Designing an antibody against a DUF3489 domain-containing protein

The target is a DUF3489 domain-containing protein from Sphingomonadales, and the binder is an antibody Fv with a heavy chain (HC) and a light chain (LC). All structures and binding effects here come from computer models, not measurements. Residues are numbered sequentially along each chain, and those marked HC or LC belong to the binder.

Target sequence: MSRTTRKAAEQANTSPEPTTKIGTVTALLQRKIGATLAEMMDATGWQPHSTRAVLTGLRKKGHVLEKSKRDDATCYRIVELA

Starting design: VH: QVQLQESGPGLVAPSQSLSITCTVSGFSLKSSDMNWVRQPPGKGLEWLGMILSSEKLDYNSALKSRLSISKDNSKSQVFLKMNSLHTDDTARYYCARFSTFGLNYWGQGTTVTVSS VL: DIVLTQSPASLSASVGETVTITCRASGNILGLLAWYQQKQGKSPQLLVYYAKKLLDGVPSRFSGSGSGTQYSLKINSLQPDDFGSYYCQHAGKDFTFGGGTKLEIK

Predicted starting complex, target first:
């Protein structure tokens, strides 16, 4: 598989709808209060597993995430942008 | 039942400091993000700052140099201090608890008048 | 910091009318906007979060809409209890309030 063919296929599969919701989640995570899983799910309509996968994807893009607690729930926060 | 109650000095002279205490019950202050908001008479709401459950602080950038927020978890109290008061600081001061949805628990507020 | 411009600053309406209040942001806030109601002499109460979601217990005649920089709160079939002031708030990187809209009975 050549690099050129793979890049073209990946670009062709990009959808604006997922990037808009990822933008919202990223904005929530950039607050000093961060966001819990429930807050991210409520903003997007995503299931828990899909929401956790987005957090993994943000980490893979080079964002640094920190965990804390709010009201006994894990709270995630971006402390360094990629 | 979640309750928040502000207690402040009422009348304060210009150039002095105000101190307001928010006493809470019905929830754990230790695990909560607490906010201060003020409202001058006949005017809109102004967010002042917050203290997170971790005790990290965030302040309104225009007022940051004059504000100090702290808490005492053992007394269920959050404190606001503002220095170098002007008459423009006359307002009703609220404490409020952030939840998943926003500022959905508010105290009744306490009025502080800055006047000589 | 984001600046929120509410309009109108005040409006008069009769019971049974439908009104719309607007909130314009100085930059894209990605739907991270809340609406509050404040009745005369009372503390603010949260109505809407994430621009469009009603807090439990808020009557369905309230609805929020908008995206990007343009947001609205619509109140259908006004009731006597709906008169007061309304505030939008950016609930993102900053927590700035709009200037407010006073809704008065005609």
């Amino acid at each position: 598989m050549s690099r050129t063919t793979r890049k073209a296929a990946e670009q062709a599969n990009t959808s604006p709808e997922p990037t808009t919701k990822i933008g919202t989640v990223t904005a929530l995570l950039q607050r000093k209060i961060g966001a819990t899983l429930a807050e991210m799910m409520d903003a997007t309509g995503w299931q828990p597993h899909s929401t956790r996968a987005v957090l993994t994807g943000l980490r893979k893009k080079g964002h640094v995430l920190e965990k804390s607690k709010r009201d006994d729930a894990t709270c995630y926060r971006i402390v360094e942008l990629a | 039942q979640v309750q928040l109650q502000e207690s402040g000095p009422g009348l304060v002279a210009p150039s002095q400091s105000l101190s307001i205490t928010c006493t809470v019950s019905g929830f754990s202050l230790k695990s909560s993000d607490m906010n201060w908001v003020r409202q001058p008479p006949g005017k809109g709401l102004e967010w002042l700052g917050m203290i997170l459950s971790s005790e990290k602080l965030d302040y309104n950038s225009a007022l940051k140099s004059r504000l100090s927020i702290s808490k005492d978890n053992s007394k269920s109290q959050v404190f606001l201090k503002m220095n170098s008061l002007h008459t423009d600081d006359t307002a009703r001061y609220y404490c409020a608890r952030f939840s998943t949805f926003g500022l959905n628990y508010w105290g009744q507020g306490t009025t502080v008048t800055v006047s000589s | 910091d984001i600046v929120l411009t509410q309009s109108p600053a005040s409006l008069s309406a009769s019971v049974g009318e439908t009104v719309t209040i607007t909130c314009r942001a100085s930059g894209n806030i990605l739907g991270l906007l809340a609406w509050y109601q404040q009745k005369q002499g009372k503390s603010p109460q949260l109505l809407v979060y994430y621009a469009k979601k009603l807090l439990d217990g808020v009557p369905s005649r309230f609805s929020g809409s908008g995206s990007g920089t343009q947001y609205s709160l619509k109140i259908n079939s006004l009731q006597p209890d709906d008169f007061g002031s309304y505030y939008c708030q950016h609930a993102g990187k900053d927590f700035t309030f709009g200037g407010g809209t006073k809704l008065e009975i005609k």

The light chain lies against the target's helices: LC Leu30 meets Thr24, LC Leu32 meets Ala27 and Leu28, and LC Tyr49, Tyr50 and Lys53 gather around Asp42. HC Met50, Leu52 and Phe98 join LC Phe95 around Ile33 in a target loop. Nearby, the heavy chain forms salt bridges to the target's Lys32, Glu66, Arg70 and Asp71.

Does HC D58T/S99L with LC Y50R leave binding affinity intact?

Result: No, predicted affinity drops sharply. Originally, HC Asp58 pairs with target Lys32, HC Ser99 grazes Glu39, and LC Tyr50 rests against Asp42 and Ala43 while hydrogen bonding to the Glu39 backbone. The mutant cannot be placed reliably, so its contacts are unknown. Giving up a charge pair and an aromatic ring together may be the cost.

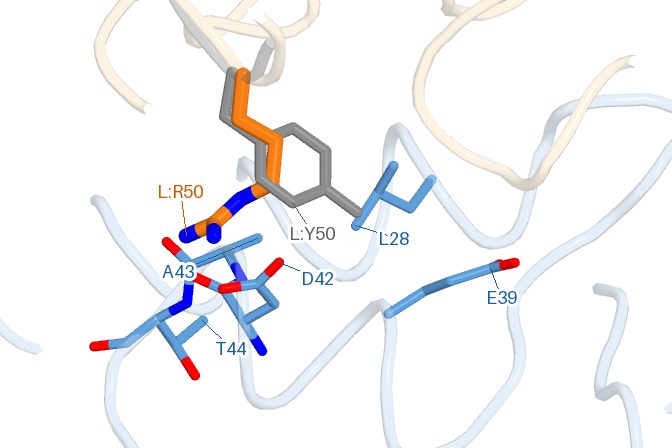
LC Y50R near target Glu39, Asp42 and Ala43, with the mutant laid onto the earlier pose (old side chain gray, new one orange, target residues blue). These views use one predicted model apiece and draw its polar contacts as dashes; the text counts only contacts that most of the models share.

Good or bad for binding: HC F98D with LC K53H/K93Y?

Result: Very bad, by prediction. Beforehand, HC Phe98 lies against target Ile33 and Arg70, LC Lys53 forms a salt bridge with Asp42, and LC Lys93 leans on Gln30. Again no trustworthy pose emerges. Aspartate probably makes a poor neighbour for isoleucine, and histidine is shorter than lysine and usually uncharged.

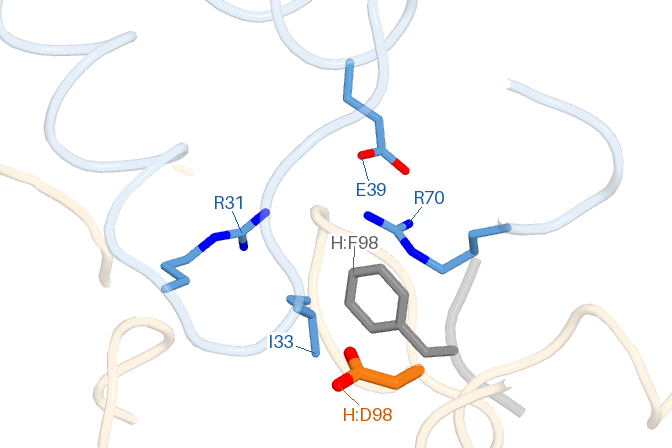
HC F98D with target Arg31, Ile33, Glu39 and Arg70.

Is HC S99P an improvement over the best design so far?

Result: No, predicted binding is on par. The CDR-H3 serine only brushes target Glu39, and proline makes no lasting contact. Elsewhere, HC Ser31 changes how it hydrogen bonds to Asp71, HC Ser53 releases the Lys69 backbone, and HC Lys56 loses its salt bridge to Glu66. Position 99 seems to contribute little directly, and the starting design stays.

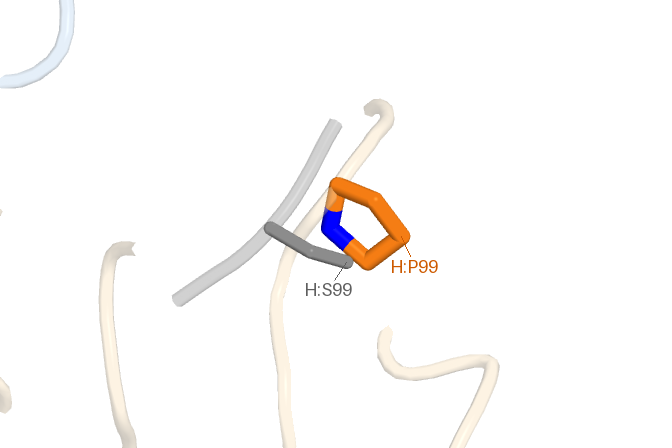
HC S99P, with no target residue close enough to draw.

If the best design so far acquires LC L30Y, which way would binding move?

Result: Upward, according to the model. In CDR-L1, leucine touches only target Thr24. Tyrosine keeps the backbone hydrogen bond to that residue and spreads across Gly23, Thr24 and Ala27. These small residues leave an open stretch of helix that probably suits a broad ring. The mutation is carried forward.

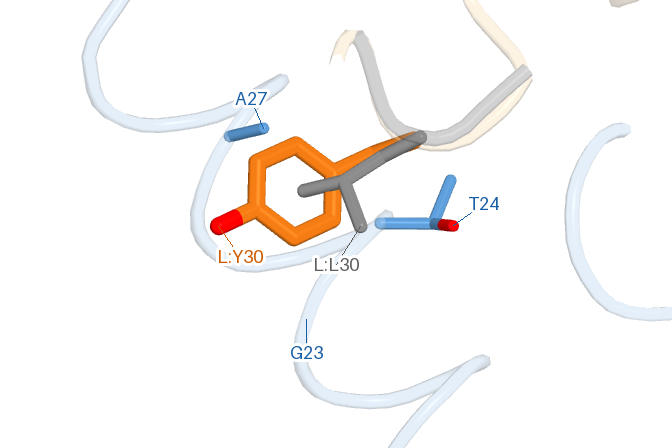
LC L30Y with target Gly23, Thr24 and Ala27.

Does affinity hold up under LC K93F?

Result: No, it is predicted to fall. The CDR-L3 lysine lies along target Gln30, whereas phenylalanine only skims Gln30 and Arg31. LC Tyr49 also loses its hydrogen bond to Asp42. A rigid, nonpolar ring may fit this polar spot less well than a flexible chain.

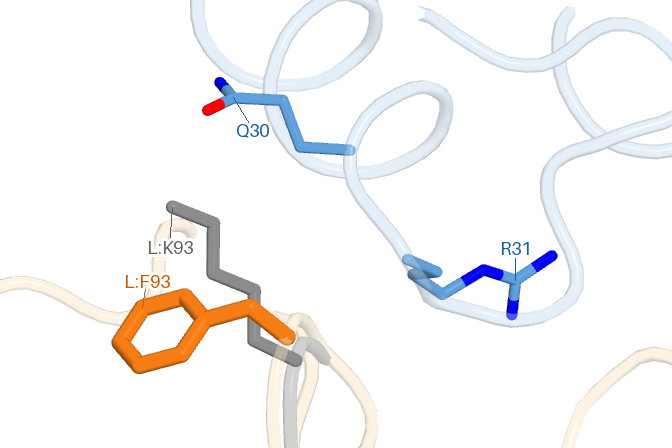
LC K93F with target Gln30 and Arg31.

Is HC K56E/T100S good or bad for binding?

Result: Good, the model predicts. In CDR-H2, HC Lys56 pairs with target Glu66 but sits near the positive Arg77. Glutamate turns that likely repulsion into a salt bridge with Arg77. HC Thr100 by now hardly reaches Glu39, while serine sits against it and forms a hydrogen bond. The HC Leu57 backbone also gains a hydrogen bond to Lys32. Either mutation could explain the gain, and both are kept.

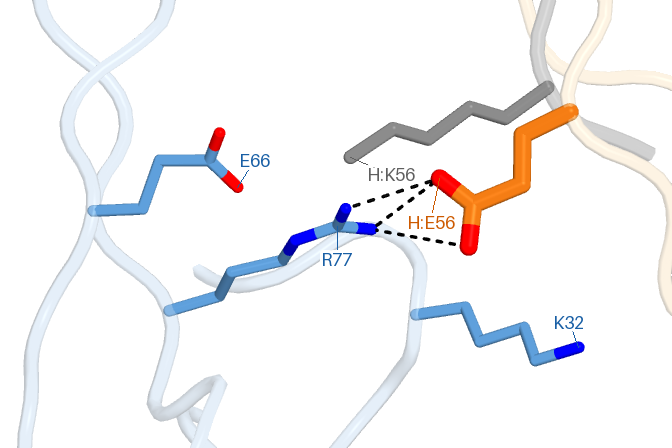
HC K56E with target Lys32, Glu66 and Arg77.

Does HC D33V/F98Y/S99T improve on the best design so far?

Result: Yes, it is a predicted improvement. At HC position 33 in CDR-H1, a salt bridge to target Arg70 gives way to valine's close contact with both Ile33 and Arg70. HC Tyr98 keeps phenylalanine's contact with Ile33 and adds a hydrogen bond to Arg31. HC Thr99, like the serine, has no stable partner. Fuller nonpolar cover of Ile33 and the added bond plausibly outweigh the lost charge pair. All three mutations are carried forward, their separate effects unknown.

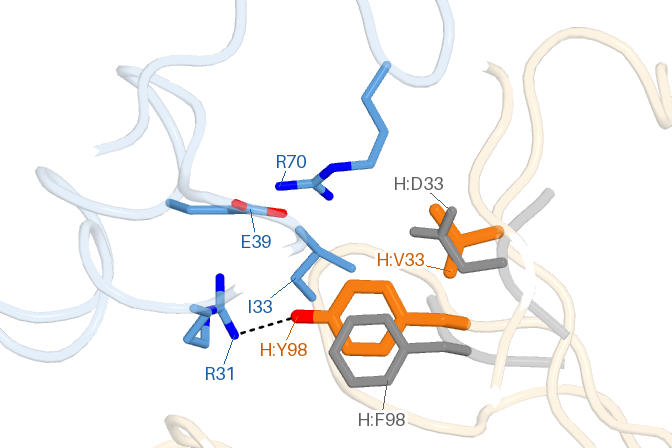
HC F98Y and D33V with target Arg31, Ile33, Glu39 and Arg70.

Where would binding go with HC L57V and LC A91Q?

Result: Probably nowhere; the prediction stays flat. HC Leu57 is at the fringe of target Lys32, and valine makes no persistent contact. LC Ala91 grazes Arg31, while glutamine forms a backbone hydrogen bond to it. HC Glu56 gains a salt bridge to Lys32, but HC Ser100 loses its bond to Glu39. These shifts may cancel, and neither mutation is kept.

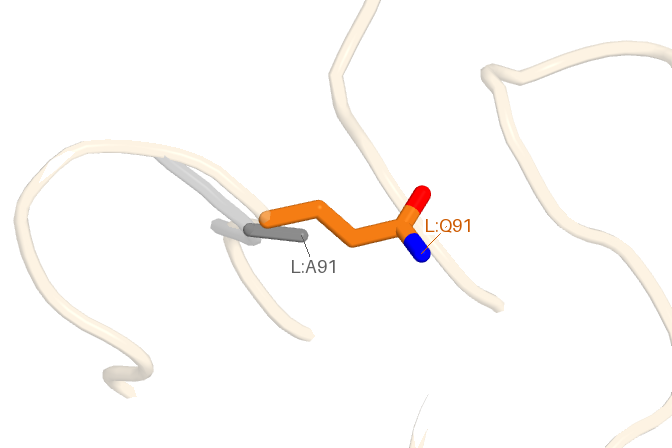
LC A91Q, with no target residue close enough to draw.

Does HC S32R/S100A leave affinity intact?

Result: Yes, predicted affinity is about the same. HC Ser32 hardly meets target Asp71, whereas arginine forms salt bridges with Asp71 and Asp72. However, HC Arg97 loses its own bridge to Asp71, so one arginine seems to displace the other. HC Ala100 still touches Glu39 but lacks serine's hydrogen bond. The best design so far is unchanged.

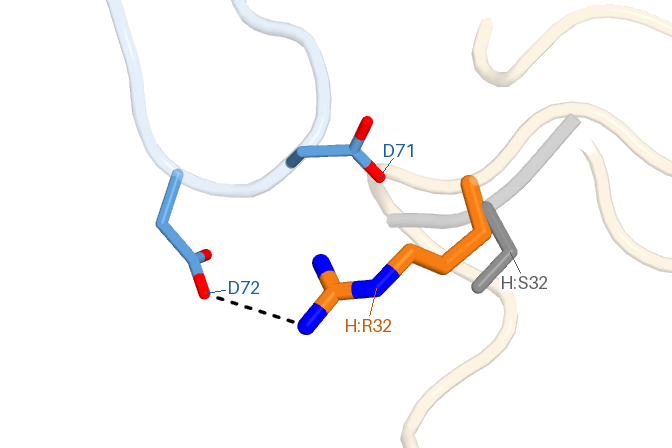
HC S32R with target Asp71 and Asp72.

Good or bad for binding: HC S32D/L52D with LC K53R?

Result: Bad, and by a wide predicted margin. HC Asp32 brings a negative charge beside target Asp71, and HC Asp52 gives up leucine's snug contact with Ile33. LC Arg53 retains lysine's salt bridge and hydrogen bond to Asp42, though it fits less closely. HC Arg97 loses Asp71, and hydrogen bonds from HC Ser100 to Glu39 and LC Tyr49 to Asp42 disappear. The aspartates are the likelier culprits, but neither is tested alone.

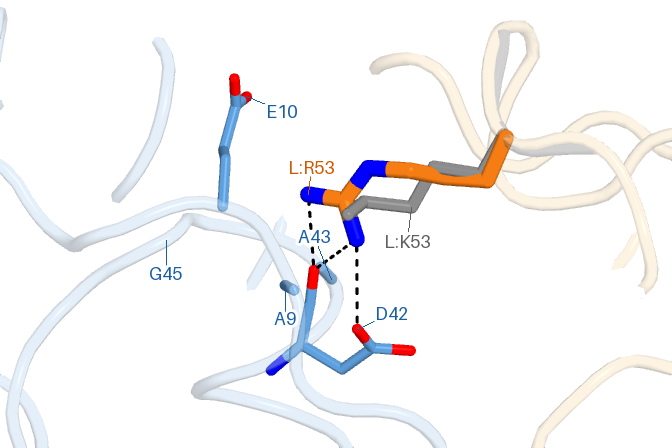
LC K53R near target Asp42, Ala43 and Gly45, with the old binder laid onto the new pose.

Is HC S100G with LC K93Q/F95Y an improvement?

Result: No, it is a predicted step backward. HC Gly100 has no side chain to bond with target Glu39, and LC Tyr95 only brushes Ile33, where phenylalanine sits firmly. LC Gln93 keeps lysine's contact with Gln30 and adds a hydrogen bond to its backbone, which apparently cannot offset the looser fit elsewhere.

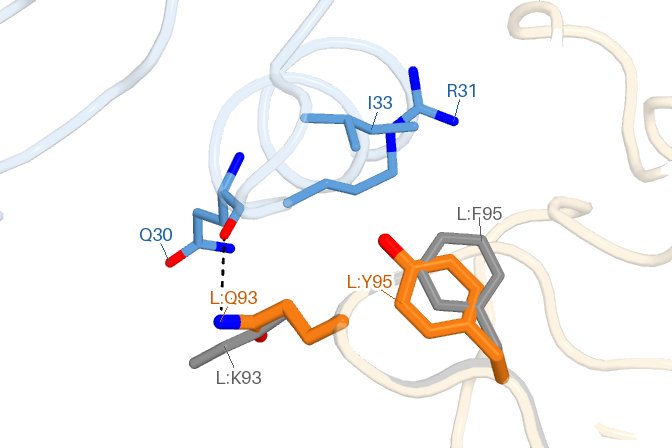
LC K93Q and F95Y with target Gln30, Arg31 and Ile33.

Which way would binding move with HC L57N/Y98A and LC K53Y?

Result: Steeply downward, the model suggests. HC Ala98 loses tyrosine's contacts with target Arg31 and Ile33. LC Tyr53 still bonds to the Asp42 backbone but cannot form a salt bridge, and LC Tyr49 lets go of Asp42. HC Asn57 gains a backbone hydrogen bond to Lys32, yet the pose shifts, probably because both the Ile33 and Asp42 patches are disturbed.

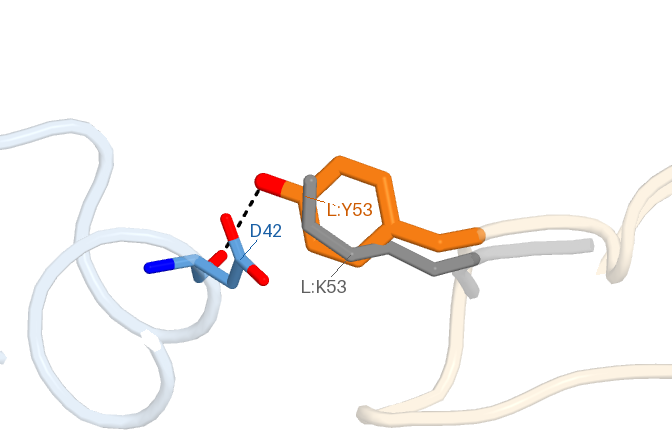
LC K53Y with target Asp42.

Does affinity survive HC L52M/E56Y with LC Y50N?

Result: No, the predicted drop is large. HC Met52 keeps leucine's contact with target Ile33 and also reaches Lys32. But HC Tyr56 cannot replace the salt bridge to Arg77, and in CDR-L2 the smaller LC Asn50 scarcely reaches Asp42 and Ala43. The hydrogen bond from LC Tyr49 to Asp42 goes too. These losses likely outweigh anything methionine adds.

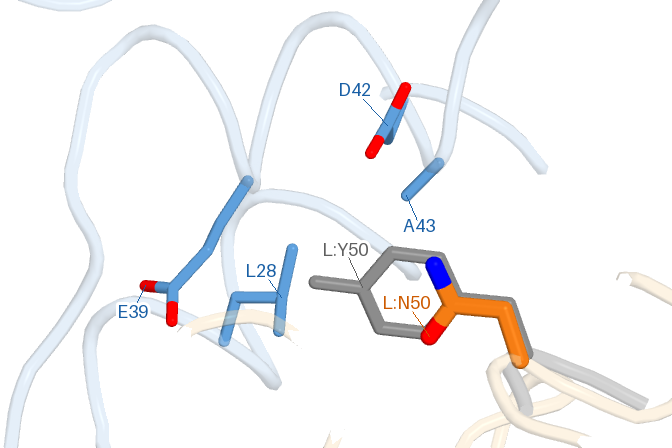
LC Y50N with target Leu28, Glu39, Asp42 and Ala43.

Is LC Y30K/Y50V/G92W good or bad for binding?

Result: Bad, by prediction. LC Lys30 touches only target Ala27, abandoning Gly23 and Thr24, and LC Val50 falls short of Asp42 and Ala43. LC Trp92 covers Ala27 and Gln30, which glycine does not, but LC Lys93 loses Gln30 and HC Ser100 its bond to Glu39. New contacts from HC Ser31 to Asp72 and HC Tyr98 to Arg70 do not appear to repay the removal of both tyrosines.

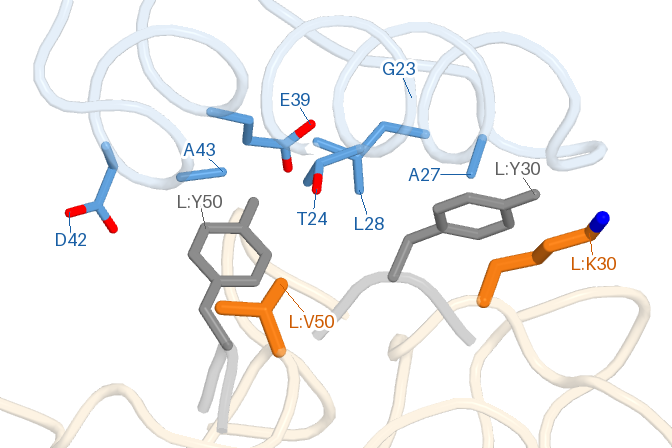
LC Y30K and Y50V with target Gly23, Thr24, Ala27, Asp42 and Ala43.

Does HC V33I with LC L32K/Y50D beat the best design so far?

Result: No, predicted binding is far weaker, and the antibody adopts a different pose. HC Ile33 meets target Val79, whereas the valine sits against target Ile33 and Arg70. LC Lys32 leaves leucine's place at Ala27 and Leu28 to pair with Glu66, and LC Asp50 ends up near that same negative residue. Charges probably suit the original site poorly, since Ala27 and Leu28 are nonpolar and Asp42 would repel an aspartate.

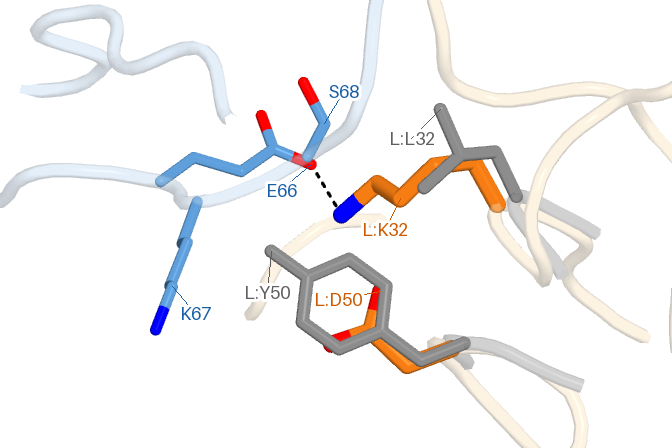
LC L32K and Y50D with target Glu66, Lys67 and Ser68, with the old binder laid onto the new pose.

The best design overall carries HC D33V/K56E/F98Y/S99T/T100S and LC L30Y. It is predicted to bind far better than the starting design, with a confidently modelled interface.

Final design: VH: QVQLQESGPGLVAPSQSLSITCTVSGFSLKSSVMNWVRQPPGKGLEWLGMILSSEELDYNSALKSRLSISKDNSKSQVFLKMNSLHTDDTARYYCARYTSFGLNYWGQGTTVTVSS VL: DIVLTQSPASLSASVGETVTITCRASGNIYGLLAWYQQKQGKSPQLLVYYAKKLLDGVPSRFSGSGSGTQYSLKINSLQPDDFGSYYCQHAGKDFTFGGGTKLEIK

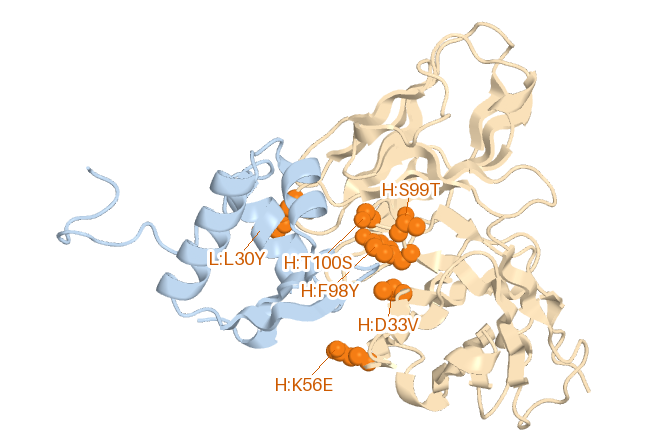
The final complex, with the target pale blue, the binder pale orange and side chains that differ from the start as orange spheres.

What does this target want from a binder?

The predictions favor nonpolar side chains around the target's Ile33: HC Val33, Met50 and Leu52, LC Phe95, and HC Tyr98, which also bonds to Arg31. On the helices, they favor LC Tyr30 over Gly23, Thr24 and Ala27, LC Leu32 against Ala27 and Leu28, and LC Tyr49, Tyr50 and Lys53 around Asp42. Polar partners complete the site, with HC Glu56 facing Arg77, HC Arg97 facing Asp71 and LC Lys93 along Gln30. HC Ser100 suits Glu39, although its hydrogen bond appears dispensable.

The predictions discourage acids beside Ile33 or Asp71, phenylalanine at LC 93, loss of the ring at HC 98, and replacement of LC Tyr50 or Lys53. Only LC positions 30 and 93 and HC position 99 are tested singly, so most of these preferences are inferred from combinations. Added polar contacts bring no predicted gain in the mutants where existing ones are lost in exchange.